Designing a minibinder against a Strongyloidea NR LBD domain-containing protein

Target sequence: MTSEHVVNLLEKEYQAIQMFVSSMPHIDEISENDIPKLLSRTVFAIMAVRHCYRMAETELVFECGSRVPLTGLPPPFVAFFRRVVEKAPAFKTVVDWEPQSYCALQAMQFFSGNTDSNLLDLHSKAAADHVQSKIVNALKDHCSTAQPNKLARIVEQVGI

Starting binder sequence: MKVVEALLEYIEEKMKKSDDDDDDDDEEIKEELKEYLEFLEGIEEYLEKNGPKDKALKRAAIFIVKKILLFLGGVDEDKLKKLIKKYKN

Structure prediction before any mutation:
């Protein structure tokens, strides 16, 4: 697979993540200037979640359906995706991968970019904290009806 | 000088100019940017070893530089041009 092909797939993945974020409930409570800042902090974490969700055995599966083994990637991309391939088996056993959990986990990753760091000038910090709390509570309620300890295991796997 | 080293220098310079944030650990910021910095360093090493023929990897490097600058509070076009000069054809 050529570098051009892989870079195009990653650009499409980035665009898909942007569309997901723009469609999230309560995203209109976040300043338009803050959304790109939060996204830039979290895009790799969101990509990791999406690839863990789609991954078949030991091959990456891109959104278009293309299956790519690690050996098919240009060397600079191998390090990032190796971490995804290595974490995916444990991650898959913890997450139920129902649509609600998949969406909530991506949203949790996005809002976890809201930190106390002064390098980001976030005008909507309190709103972002509030939305993140709503997402966490919704996922907690979902997990307690299915598997009571699942939320804690999900949070542990994503390194929050 | 590598672009990764120039970005690390920029991070240090930006932390020095912050009067309101006495978070004295620029290592926290570098850790939050870790994946971007590692990715960019890998692209740089590959391009230096194999020559500057891979336009797609240069495009990816420019994208990563833009995301680091956005993370650090905004994209200054002059700073961006200086950082990515090595990747331009």
């Amino acid at each position: 697979m050529t570098s051009e092909h892989v870079v195009n797939l990653l650009e499409k993945e980035y665009q898909a993540i942007q569309m997901f974020v723009s469609s999230m409930p309560h995203i209109d409570e976040i300043s338009e200037n803050d959304i790109p800042k939060l996204l830039s902090r979290t895009v790799f974490a969101i990509m990791a979640v999406r690839h863990c969700y789609r991954m078949a055995e030991t091959e990456l599966v891109f959104e278009c359906g293309s299956r790519v083994p690690l050996t098919g990637l240009p060397p600079p991309f191998v390090a990032f995706f190796r971490r995804v391939v290595e974490k995916a088996p444990a991650f898959k056993t913890v997450v139920d991968w129902e649509p609600q959990s998949y969406c909530a986990l991506q949203a949790m990753q996005f809002f976890s970019g809201n930190t106390d760091s002064n390098l980001l000038d976030l005008h909507s910090k309190a709103a972002a904290d509030h939305v993140q709390s709503k997402i966490v509570n919704a996922l907690k309620d979902h997990c307690s009806t299915a598997q009571p300890n699942k939320l804690a295991r999900i949070v542990e796997q994503v390194g929050i | 000088m590598k672009v990764v080293e120039a970005l690390l220098e920029y991070i240090e310079e930006k932390m020095k100019k912050s009067d309101d944030d006495d978070d004295d650990d620029d290592e926290e910021i570098k850790e939050e940017l870790k994946e971007y910095l590692e990715f960019l360093e890998g692209i740089e090493e590959y391009l230096e070893k194999n020559g500057p023929k891979d336009k797609a990897l240069k495009r990816a490097a420019i994208f990563i530089v833009k995301k680091i600058l956005l993370f650090l509070g905004g994209v200054d076009e002059d700073k961006l041009k200086k950082l990515i000069k090595k990747y331009k054809n």

All structures and outcomes here were computed, and no measurement of affinity supports them.

1. The first mutant combined Lys14→Glu in binder helix 1 with Leu70→Ile in helix 3. Lys14 had no steady target contact, while Leu70 lay against the target's Pro36 and Ser40. Predicted affinity was far lower, and the starting design remained the incumbent. No reliable bound structure emerged, so neither the charge reversal nor the altered branching could be singled out.

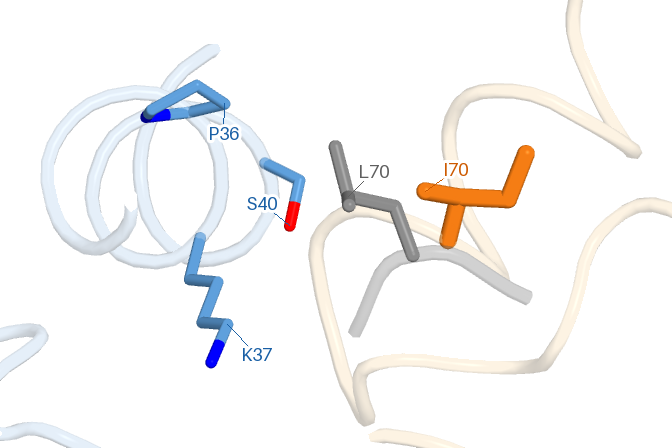
Leu70→Ile laid onto the starting pose near target Pro36, Lys37 and Ser40, with the old side chain gray, the new one orange and target residues blue. Each close-up shows one of several predicted models, with close polar atoms joined by dashes; the text counts only contacts that most of the models share.

2. Glu32→Arg in helix 2 was paired with Leu70→Tyr. Glu32 had formed a salt bridge with target Arg41, and Leu70 had touched Pro36 and Ser40. This mutant outperformed the starting design in silico and became the incumbent. Arg32 hydrogen-bonded to the target's Ser112 and Arg41 backbone, while Tyr70 rested on Pro36. Arginine's reach or the stacking of a ring on proline may have helped.

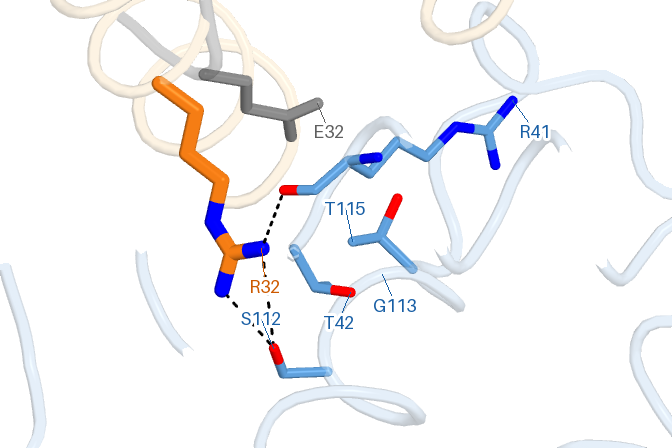
Glu32→Arg near target Arg41, Ser112 and Thr115.

3. Tyr36→Lys and Tyr46→His both altered helix 2. Tyr36 had hydrogen-bonded to the target backbone at Ser40 and Arg41 and packed against Phe44, while Tyr46 had covered Pro75 and Pro76. The mutant was predicted to bind far more weakly and was discarded. It could not be placed confidently on the target. Exchanging a ring for a flexible, charged chain beside Phe44 and Arg41 was a plausible cause, though His46 may have contributed.

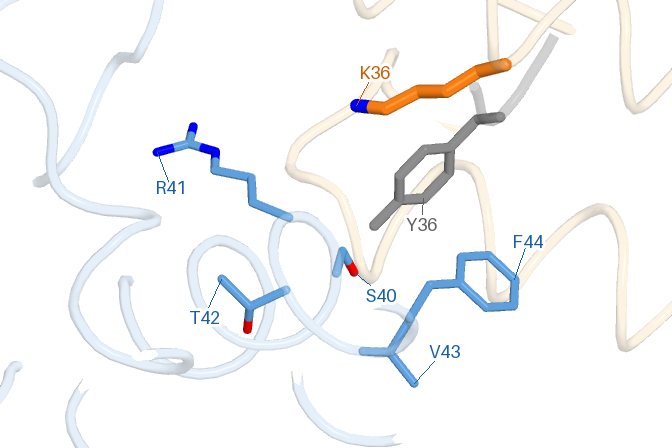
Tyr36→Lys laid onto the incumbent's pose near target Ser40, Arg41 and Phe44.

4. Ala60→Met lengthened a helix 3 side chain that had only grazed target Val7 and Phe77. Predicted affinity was higher, and the change was kept. Met60 reached the target's Leu10 and Phe44, suggesting that its flexible, nonpolar chain filled hydrophobic space that alanine had left empty.

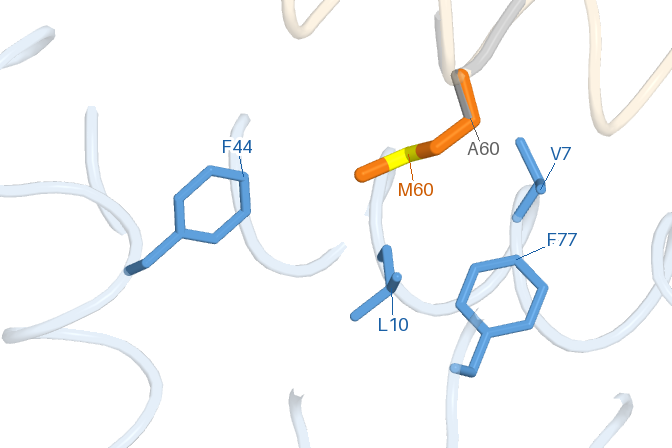
Ala60→Met among target Val7, Leu10, Phe44 and Phe77.

5. Lys67→Gln replaced a helix 3 residue that had hydrogen-bonded to target Tyr14 and packed against both Tyr14 and Ser40. The mutant performed about equally in silico, so the incumbent stood. Gln67 retained only the Ser40 contact, and the backbone of binder Phe71 gained a hydrogen bond to that serine. The bond to Tyr14 appeared dispensable.

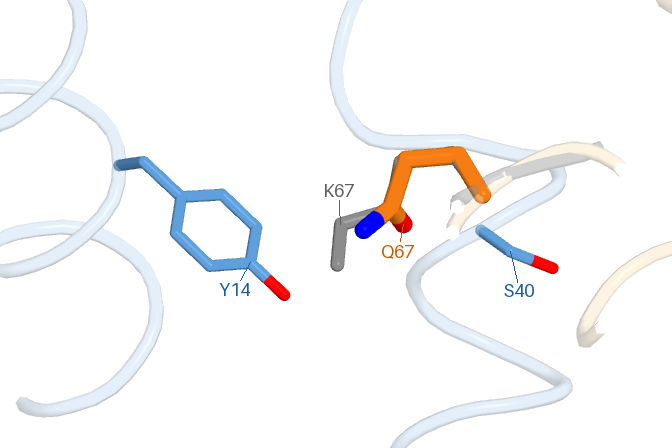
Lys67→Gln beside target Tyr14 and Ser40.

6. Glu35→Val and Tyr36→His changed neighbors in helix 2. Glu35 had formed a salt bridge with target Arg83, while Tyr36 had bonded to the Ser40 and Arg41 backbone and touched Ser40 and Phe44. Predicted to bind more tightly, this mutant became the incumbent. Val35 packed against target Phe44 and Phe80, and His36 kept the Ser40 backbone bond while lying against Arg41 and Phe44. Nonpolar packing may have outweighed the lost salt bridge, but neither change was tested alone.

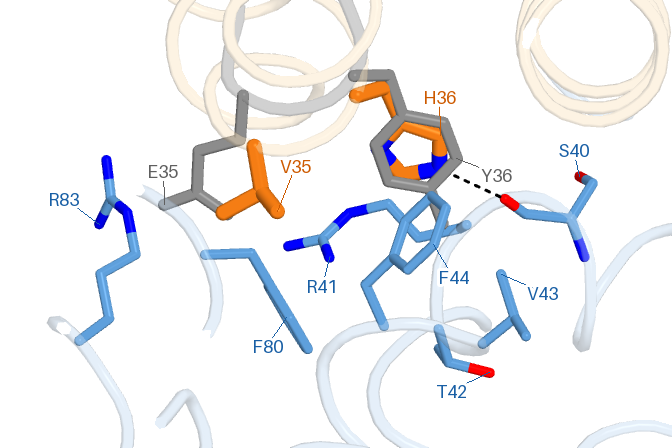
Glu35→Val and Tyr36→His near target Ser40, Arg41, Phe44, Phe80 and Arg83.

7. Arg32→Asn and Phe39→Asn came next, both in helix 2. By then Arg32 lay against target Arg41 and formed a salt bridge with Asp116, while Phe39 nestled among Phe44, Phe77 and Phe80. The mutant underperformed by a wide margin in silico and was dropped. No dependable complex was obtained. A short, neutral amide could supply neither arginine's charge nor phenylalanine's nonpolar surface, so either loss might have been responsible.

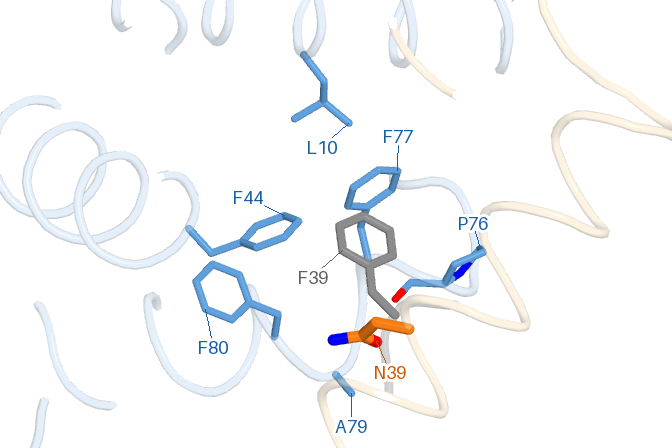
Phe39→Asn near target Phe44, Phe77 and Phe80.

8. Phe39→Ile was combined with Asp54→Met in the loop before helix 3. Phe39 had occupied the target's phenylalanine cluster, and Asp54 had hydrogen-bonded to target Ser3. Predicted affinity was lower, leaving the incumbent in place. Ile39 touched Phe44 and Phe77 but missed Phe80, and Met54 merely brushed Ser3. Poorer filling of the cluster, the lost hydrogen bond, or both probably accounted for the decline.

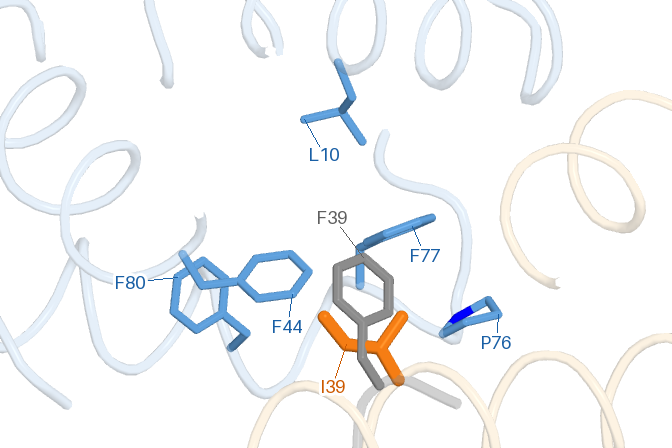
Phe39→Ile near target Phe44, Phe77 and Phe80.

9. His36→Leu in helix 2 accompanied Phe63→Trp in helix 3. His36 had bonded to the target's Ser40 backbone and touched Arg41 and Phe44, while Phe63 had rested on Tyr14 and Phe44. The pair was predicted to bind more weakly and was not kept. Leu36 retained only Phe44, whereas Trp63 added Val43 to its partners. Leucine's side chain cannot form hydrogen bonds, which may have mattered, although the bulkier tryptophan could also have disturbed nearby packing.

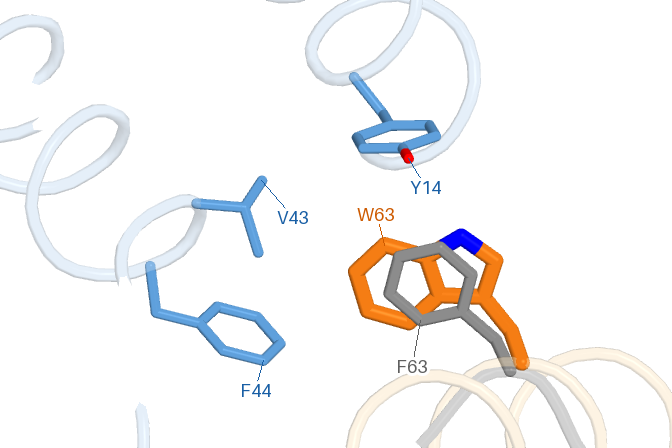
Phe63→Trp beside target Tyr14, Val43 and Phe44.

10. Lys67→Gln was tried again in the newer incumbent, where the lysine still bonded to target Tyr14 and touched Ser40. Predicted affinity was essentially unchanged, and lysine stayed. Gln67 again contacted only Ser40, reinforcing the inference that the Tyr14 bond contributed little.

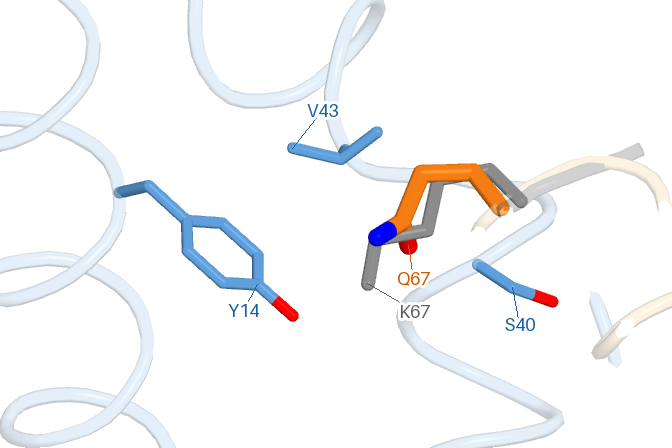
Lys67→Gln near target Tyr14, Ser40 and Val43.

11. Ala56→Leu enlarged a residue early in helix 3 that had sat against target Ser3, Glu4 and Val7. This mutant was predicted to bind far more weakly and was rejected. Its position on the target was uncertain. The likeliest explanation was crowding: the two helices seemed to approach closely enough for a methyl group, but not for leucine.

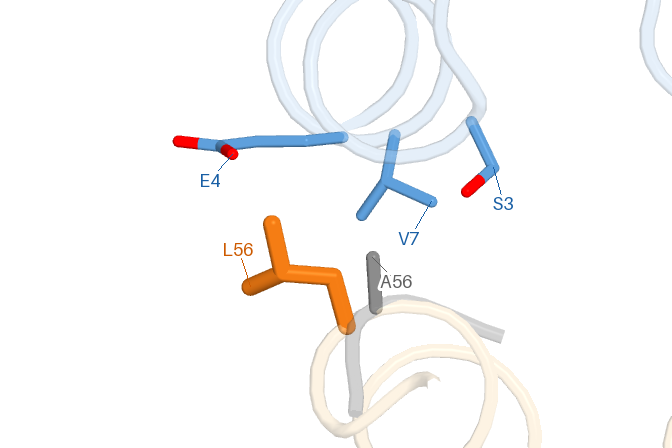
Ala56→Leu facing target Ser3, Glu4 and Val7.

12. Arg32→Pro in helix 2 was paired with Leu57→Phe in helix 3. Arg32 had touched target Arg41 and formed a salt bridge with Asp116, while Leu57 had packed against Ser3, Pro76 and Phe77. The mutant underperformed in silico, and the incumbent held. Pro32 kept only Arg41, while Phe57 extended its contacts to Val7 and Pro74. The lost salt bridge and proline's tendency to disrupt helices may have outweighed that added packing, though the larger ring could have carried its own cost.

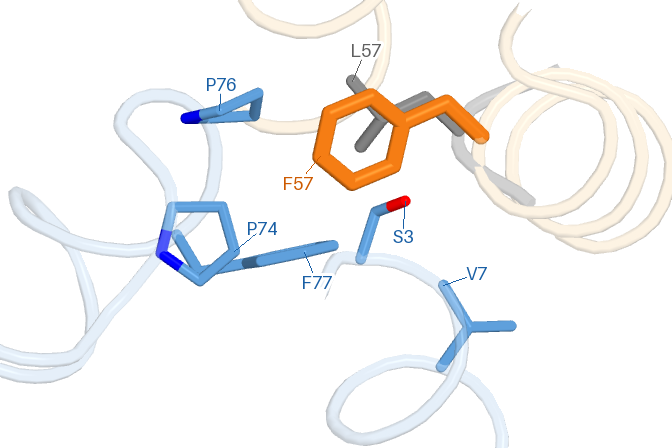
Leu57→Phe among target Ser3, Val7, Pro74, Pro76 and Phe77.

13. Lys67→Arg preserved the positive charge of the residue bonded to target Tyr14 and lying against Ser40. Predicted affinity stayed about level, so the change was not adopted. Arg67 packed against Tyr14, Ser40 and Val43 and hydrogen-bonded to Ser40 instead. One polar partner apparently served as well as the other.

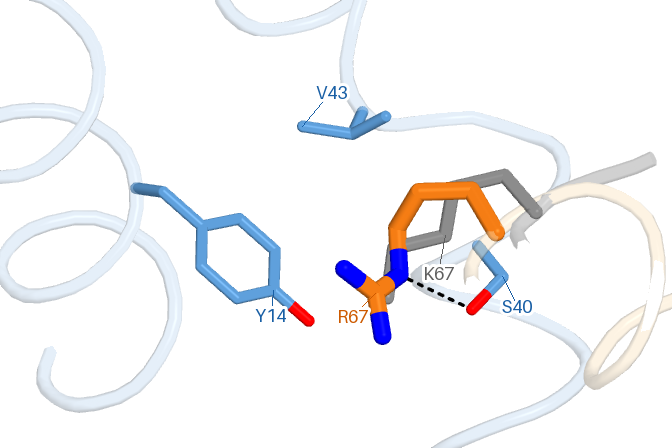
Lys67→Arg beside target Tyr14, Ser40 and Val43.

14. Lys67→Leu put a nonpolar side chain at the same site beside target Tyr14 and Ser40. The mutant roughly matched the incumbent in silico and did not displace it. Leu67 left Tyr14 and lay against Ser40, Val43 and Phe44. Since charged, polar and nonpolar residues had all fared alike, this position seemed broadly tolerant.

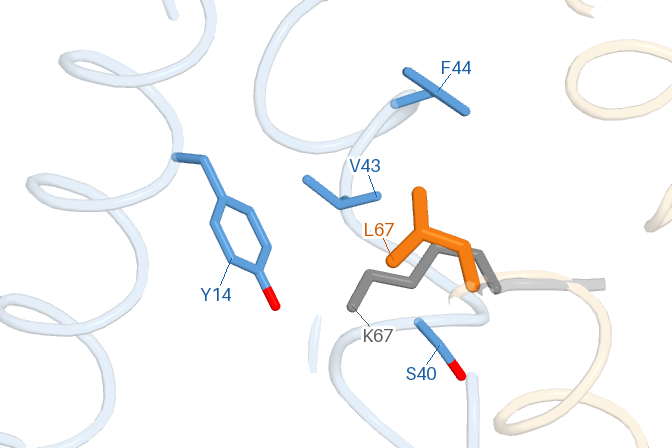
Lys67→Leu near target Tyr14, Ser40, Val43 and Phe44.

15. Ile64→Leu altered the branching of a helix 3 residue that had touched target Phe44. The mutant was predicted to bind about as tightly, and isoleucine was retained. Leu64 met the same ring, suggesting that either aliphatic shape could provide the contact.

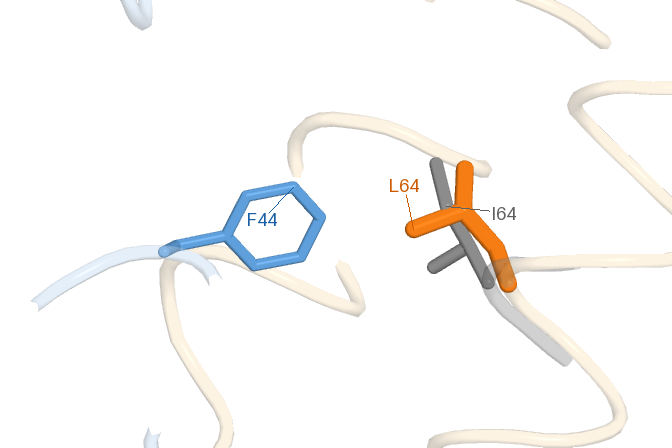
Ile64→Leu beside target Phe44.

16. Tyr46→Asp in helix 2 was combined with Phe71→Tyr in helix 3. Tyr46 had covered target Pro75 and Pro76, while Phe71 had touched Arg41, Asp116, Leu119 and Leu120. Predicted affinity hardly moved, and neither change was kept. Asp46 retained Pro76, and Tyr71 kept all its predecessor's partners except Asp116. Unless the effects cancelled, the ring at 46 was inessential and position 71 had room for a hydroxyl.

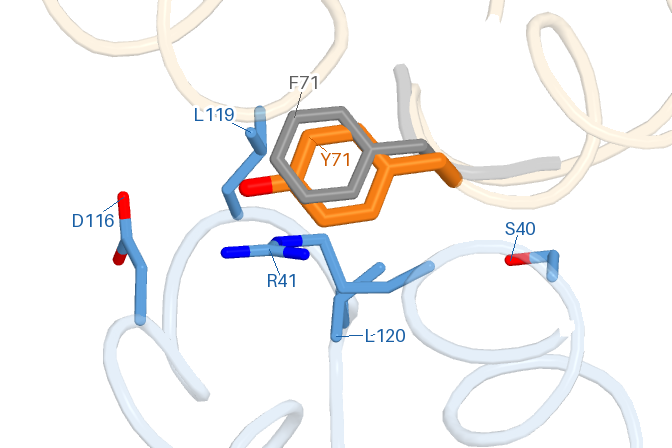
Phe71→Tyr near target Arg41, Asp116, Leu119 and Leu120.

The best design overall was mutant 6, which carried Glu32→Arg, Glu35→Val, Tyr36→His, Ala60→Met and Leu70→Tyr. It was predicted to bind far more tightly than the starting design, with a confidently modelled interface.

Final binder sequence: MKVVEALLEYIEEKMKKSDDDDDDDDEEIKERLKVHLEFLEGIEEYLEKNGPKDKALKRMAIFIVKKILYFLGGVDEDKLKKLIKKYKN

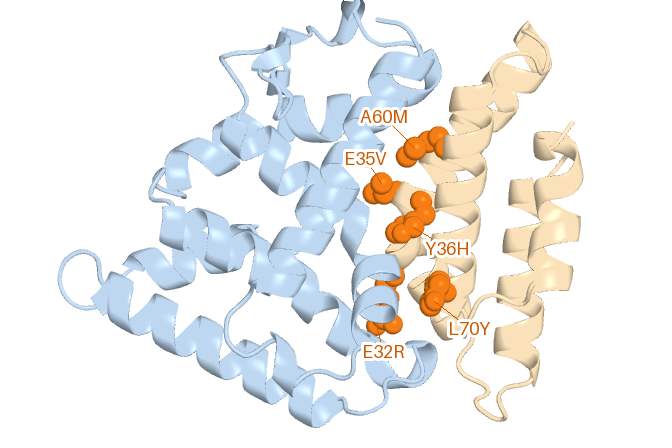
The final complex, with the target pale blue, the binder pale orange and side chains that differ from the start shown as orange spheres.

For this target, the predictions favored nonpolar packing from binder helices 2 and 3 around the target's Phe44, Phe77, Phe80 and Leu10. The best design supplied valine at 35, an aromatic ring at 39 and a long, flexible chain at 60, supported by Leu57, Phe63 and Ile64. Rings at 70 and 71 covered the target's Pro36 and its Leu119 and Leu120, respectively.

Around that core, the favored designs had a hydrogen-bonding ring at 36 for the target's Ser40 backbone, arginine at 32 within reach of Asp116, and aspartate at 54 beside Ser3. Binder Glu38 and Arg59 formed salt bridges with target Arg83 and Glu11, although their value was never tested. Position 67 accepted varied chemistry, 64 took isoleucine or leucine, and 46 appeared permissive.

The predictions argued most directly for length at 60 and against bulk at 56, where alanine fitted the close approach to the target. They also disfavored smaller or polar residues at 39, lysine or leucine at 36, and asparagine or proline at 32, though these warnings rested on paired changes and were less certain.